# Replacements in a nanobody against arginyl-tRNA synthetase

The starting design is a 114-residue nanobody modelled against the strands and adjoining loops of arginyl-tRNA synthetase from *Xanthomarina gelatinilytica*, possibly a single domain of it. All structures and binding outcomes here are computed predictions, untested by experiment.

Target sequence: MNTTYTERDQEERIDNLVGKKFGFIETLKLKGIGSKRMIINKASYKIESLLNKSQDINYVNIELRPKGVLLRIHATLKTYAWVIPYYQLVVFKSLNTSIHAQGQFIQFKQDNRLRDNKGFFQKMMDQRLLCTTMNHPKL

Starting nanobody: QVQLVESGGGLVQVGGSLRLSCVVSGSISSNYVMGWYRQAPGKRREMVADIFNADMIDYAGSVKGRFTISRDNAKKTSYLQMNNVKPEDTGVYYCRLAEDDTYWGQGTQVTVSS

Numbering runs sequentially along each chain, not by an antibody scheme.

The nanobody's Val33 in CDR1 and Asp50, Phe52, Met56 and Asp58 in CDR2 gather around target Phe92. Its Asn31 and Glu99 hydrogen-bond to the backbone of target Gly103, and its Arg96 to that of target Tyr87.

Each mutant is built from the reference, the best nanobody so far, and compared with it.

## Asn31 to Glu and Ile51 to Pro

Is predicted binding impaired by changing Asn31 to Glu and Ile51 to Pro? Yes, severely. In the reference, Asn31 hydrogen-bonds to the backbone of target Gly103, while Ile51 only grazes target Phe92. The mutant cannot be placed reliably. Glutamate lacks asparagine's hydrogen-bond donor and proline may distort CDR2, so either could be responsible. Neither is kept.

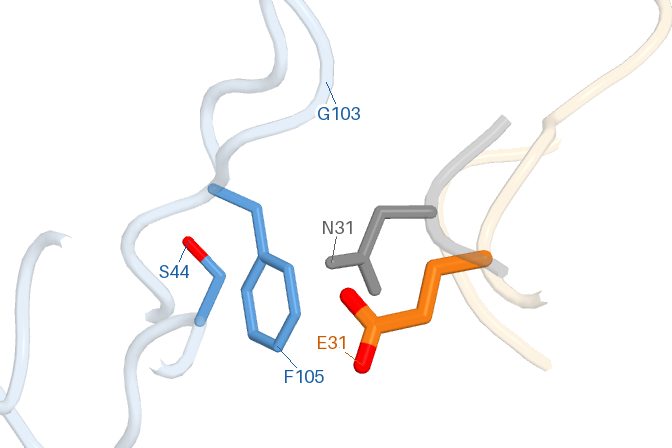
Asn31 (gray) to Glu (orange), overlaid on the reference pose, with target Ser44, Gly103 and Phe105 in blue. Only one of the repeated predictions is pictured each time, with dashes for its possible hydrogen bonds; only those that persist from model to model count as bonds in the text.

## Glu99 to Lys

Is changing Glu99 to Lys likely to strengthen binding? Yes, likely. This CDR3 residue shifts its backbone hydrogen bond from target Gly103 to Gln102 and now rests against Gly103. Elsewhere, binder Asp58 gains a bond to the backbone of target Lys93, while binder Arg96 loses its bond to target Tyr87. No salt bridge appears, so the benefit may come from altered seating rather than charge pairing. This mutant becomes the reference.

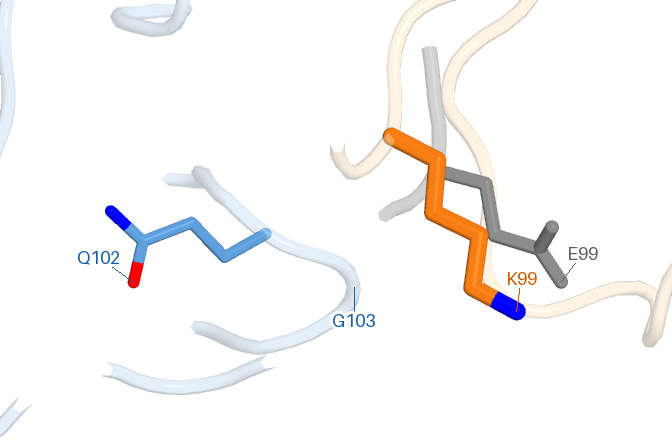
Glu99 to Lys, beside target Gln102 and Gly103.

## Met56 to Tyr and Ile57 to Phe

Does changing Met56 to Tyr and Ile57 to Phe leave binding unchanged? No, predicted binding goes up. Tyr56 keeps methionine's contacts with target Phe92, His100 and Phe105, adds Asn96, Ser98 and Gln107, and hydrogen-bonds to Gln107. Where Ile57 made only glancing contact, Phe57 lies against target Ser94 and Leu95, its backbone bonding to Ser94.

The two CDR2 rings plausibly cover this surface more fully, though their contributions cannot be separated. Both enter the reference.

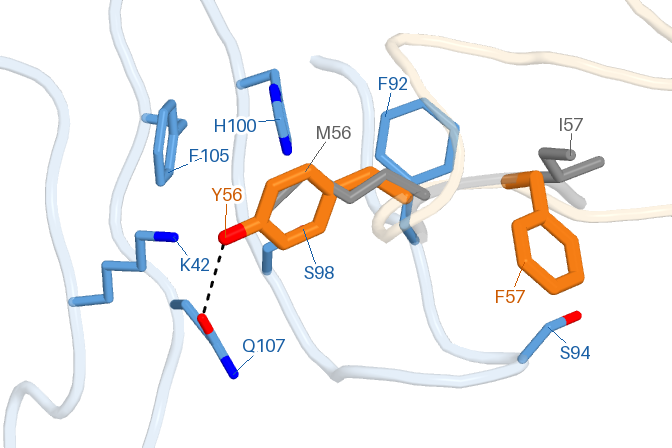
Met56 to Tyr and Ile57 to Phe, with target Phe92, Ser94, His100, Phe105 and Gln107.

## Asp58 to Ile

Is modelled binding impaired by changing Asp58 to Ile? Yes, greatly. Asp58 sits against target Phe92 and hydrogen-bonds to the Ser94 side chain and the backbones of Lys93 and Ser94. Isoleucine's side chain cannot make these bonds, which may explain why the nanobody shifts, leaving Ile58 against target Asn96. Aspartate stays.

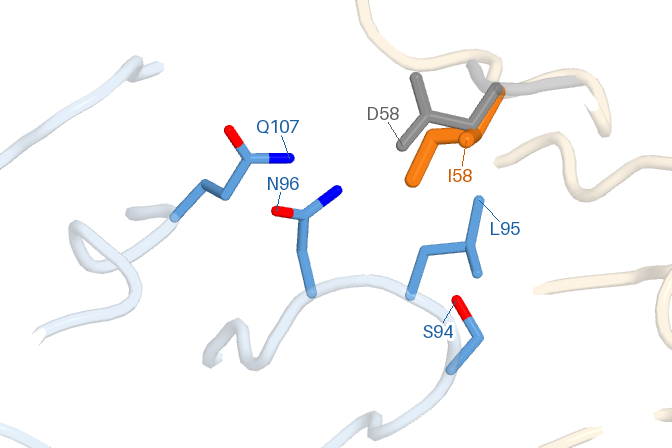
Asp58 to Ile, with the reference overlaid on the new pose, near target Ser94, Leu95 and Asn96.

## Tyr56 to Pro

Is changing Tyr56 to Pro likely to strengthen binding? No, it probably weakens it sharply. No dependable pose emerges. Proline cannot match tyrosine's reach across target Phe92, His100 and Phe105, and its rigid backbone may also bend CDR2. The reference stands.

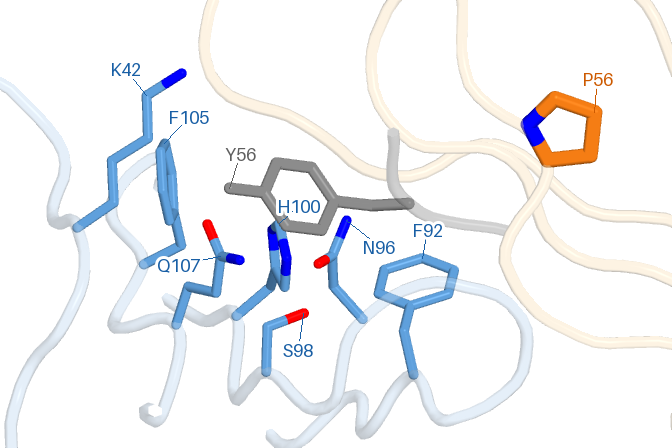
Tyr56 to Pro, overlaid on the reference pose, with target Phe92, His100, Phe105 and Gln107.

## Asp58 to Tyr

Does changing Asp58 to Tyr leave binding as it was? No, predicted binding falls steeply. Tyr58 touches target Phe92 and Lys93 but makes none of aspartate's hydrogen bonds, and binder Tyr56 loses its bond to target Gln107. Extra bulk seems a poor substitute for polar pairing here, and the replacement is dropped.

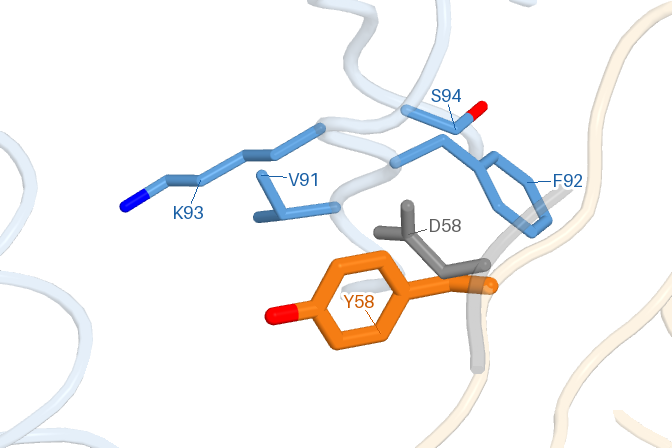
Asp58 to Tyr, alongside target Val91, Phe92, Lys93 and Ser94.

## Ile51 to Gly and Asp55 to Arg

Is computed binding impaired by changing Ile51 to Gly and Asp55 to Arg? Yes, badly. In the reference, Ile51 hardly meets the target and Asp55 bonds through its backbone to target Asn96. The mutant has no trustworthy pose, so contacts cannot explain the loss. Glycine might loosen the base of CDR2, or arginine might fit poorly. Neither is retained.

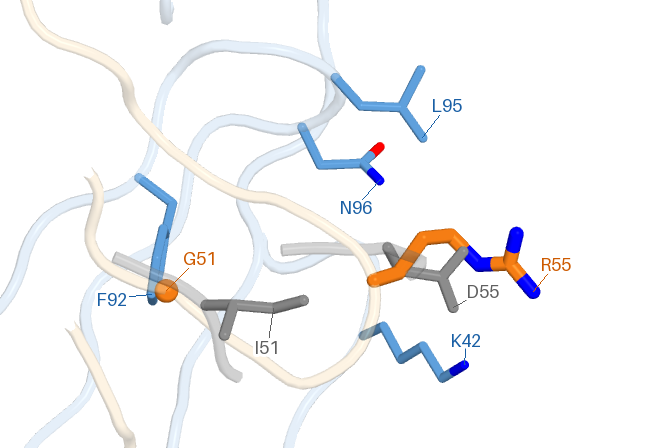
Ile51 to Gly and Asp55 to Arg, overlaid on the reference pose, with target Lys42, Phe92, Leu95 and Asn96.

## Asp58 to Gly

Is changing Asp58 to Gly likely to strengthen binding? No, it probably weakens it. The hydrogen bonds to target Lys93 and Ser94 vanish, and Gly58 only brushes target Phe92. The setback is smaller than with isoleucine or tyrosine, perhaps because glycine adds no ill-fitting bulk. The reference keeps Asp58.

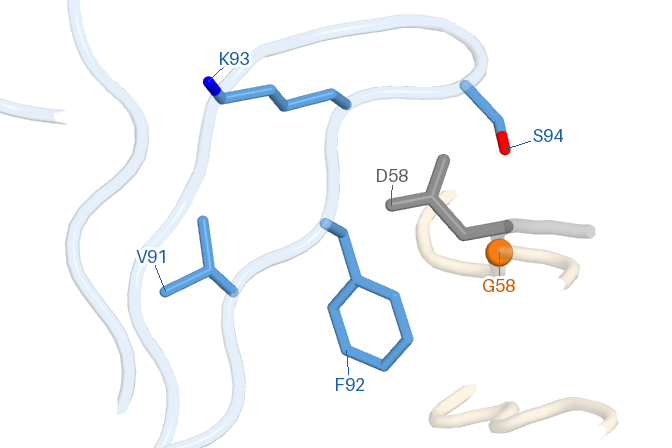
Asp58 to Gly, facing target Phe92, Lys93 and Ser94.

## Asn31 to Met and Tyr56 to Met

Does changing both Asn31 and Tyr56 to Met leave binding unchanged? No, modelled binding drops a long way. Met31 contacts target Gly103 and Phe105 but lacks asparagine's hydrogen bond. Met56 still meets the target's aromatic residues, yet gives up contact with Asn96 and Ser98 and the bond to Gln107. Either replacement could contribute, and both are discarded.

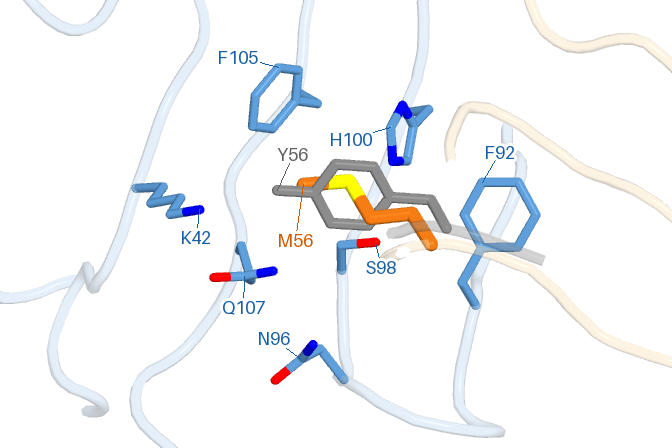
Tyr56 to Met, among target Phe92, Asn96, Ser98 and Gln107.

## Thr102 to Ile

Is binding impaired by changing Thr102 to Ile? Not at all; it is predicted to improve. Thr102, in CDR3, hydrogen-bonds to the backbone of target Tyr87. Isoleucine instead nestles against that residue, while binder Arg96 regains its own bond to the Tyr87 backbone. The site thus appears to gain nonpolar contact while still having a polar partner. Ile102 joins the reference.

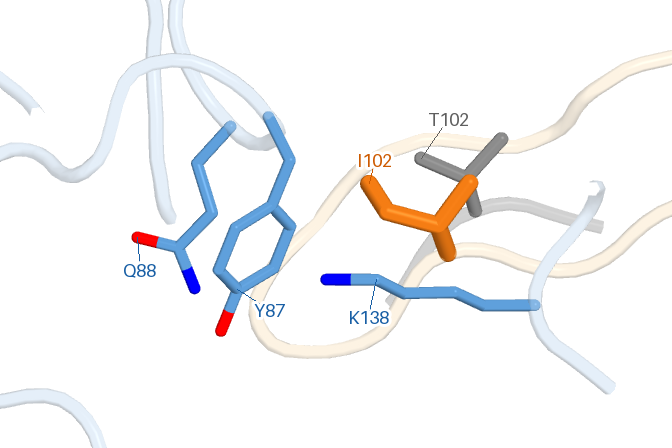
Thr102 to Ile, with target Tyr87, Gln88 and Lys138.

## Tyr56 to Phe

Is changing Tyr56 to Phe likely to strengthen binding? No, it is probably neutral. Phenylalanine covers the same surface and loses only the hydrogen bond to target Gln107, suggesting that the ring matters more than the hydroxyl. Tyr56 remains.

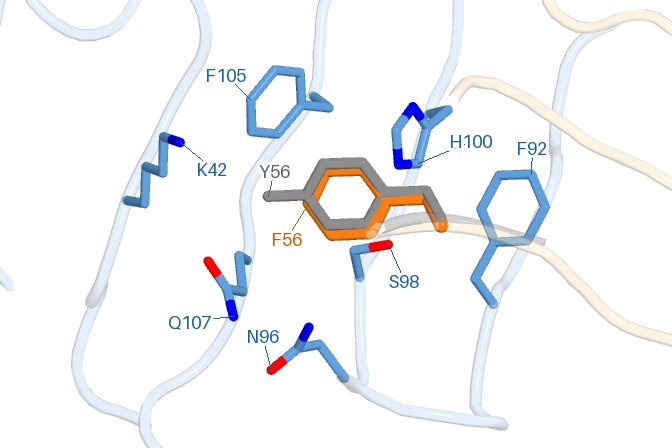
Tyr56 to Phe, with target Phe92, His100, Phe105 and Gln107.

## Asn31 to Met

Does changing Asn31 to Met on its own leave binding unchanged? No, predicted binding goes down sharply. Met31 loses the bond to the backbone of target Gly103 and only skims the surface. Binder Asp58 also loses its bond to target Lys93, so Asn31 may help seat the wider interface. It stays in the reference.

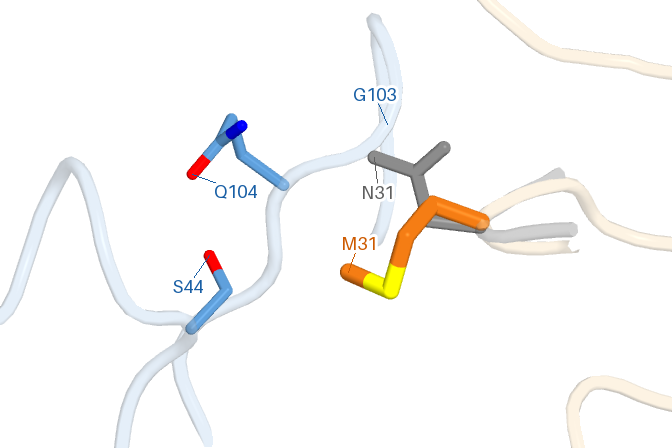
Asn31 to Met, near target Ser44, Gly103 and Gln104.

## Asp55 to Leu

Is binding impaired by changing Asp55 to Leu? No, it is expected to be preserved. The backbone bond to target Asn96 disappears, and leucine makes only faint contact with target Lys42, Leu95 and Asn96. That bond and the negative charge both seem dispensable, but with no clear gain, Asp55 is retained.

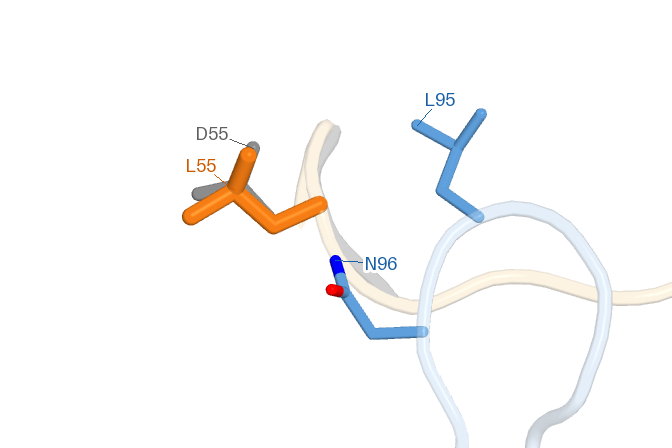
Asp55 to Leu, beside target Leu95 and Asn96.

## Phe52 to Ile and Asp58 to Asn

Is changing Phe52 to Ile and Asp58 to Asn likely to strengthen binding? No, it probably weakens it greatly. Ile52 still touches target Phe92 and His100 but no longer reaches Phe105. Asn58 bonds to the backbone of target Val91 instead of Lys93 and Ser94, and binder Asn31 leaves target Gly103. The loss cannot be assigned to one replacement, and neither is kept.

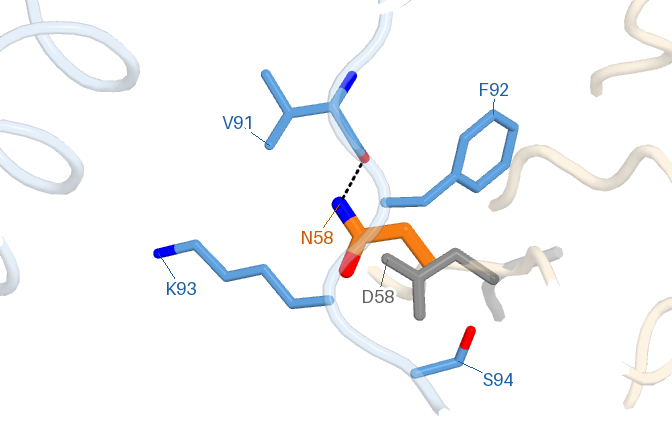
Asp58 to Asn, with target Val91, Phe92, Lys93 and Ser94.

## Ile51 to Leu and Asp58 to Glu

Does changing Ile51 to Leu and Asp58 to Glu leave binding the same? No, computed binding goes down. Leu51, like isoleucine, scarcely reaches target Phe92. Glu58 still hydrogen-bonds to target Lys93 and Ser94 but no longer rests on Phe92. The longer acid may fit less snugly, although an effect of leucine cannot be excluded. The reference is unchanged.

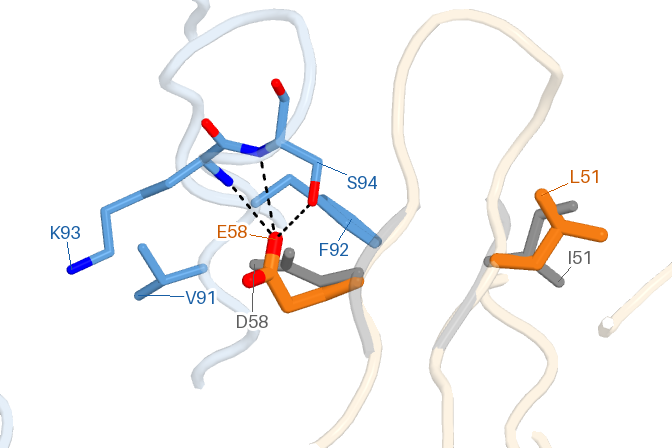
Ile51 to Leu and Asp58 to Glu, with target Phe92, Lys93 and Ser94.

## The final design and what the target wants

The best design combines Glu99 to Lys, Met56 to Tyr, Ile57 to Phe and Thr102 to Ile. Its interface is confidently modelled, and its predicted binding is far better than the starting design's.

Final nanobody: QVQLVESGGGLVQVGGSLRLSCVVSGSISSNYVMGWYRQAPGKRREMVADIFNADYFDYAGSVKGRFTISRDNAKKTSYLQMNNVKPEDTGVYYCRLAKDDIYWGQGTQVTVSS

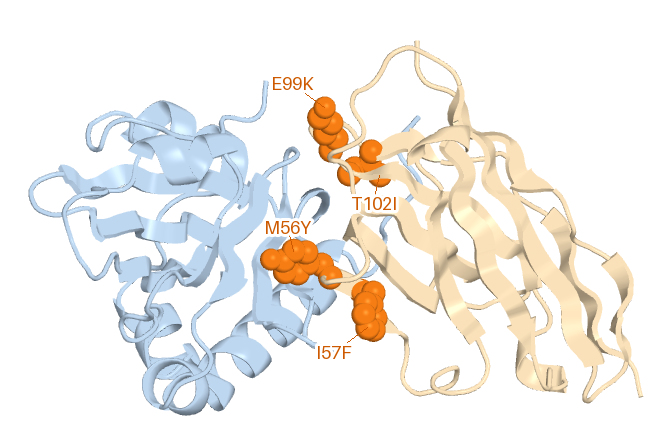
The final complex, with the target pale blue, the nanobody pale orange and the replaced side chains as orange spheres.

The predictions favor aromatic cover over target Phe92, His100 and Phe105, with tyrosine or phenylalanine at binder position 56. Binder Phe52 and Phe57 accompany it, though neither is tested alone. They also favor two short polar anchors: Asn31 for target Gly103, and Asp58 for target Lys93 and Ser94. In CDR3, they prefer Lys99 beside target Gln102 and nonpolar Ile102 against target Tyr87.

Binder position 55 tolerates leucine. The predictions argue against methionine at 31, proline at 56 and replacing Asp58. Ile51 also deserves caution, since every mutant altering it fares worse, although always alongside a second replacement.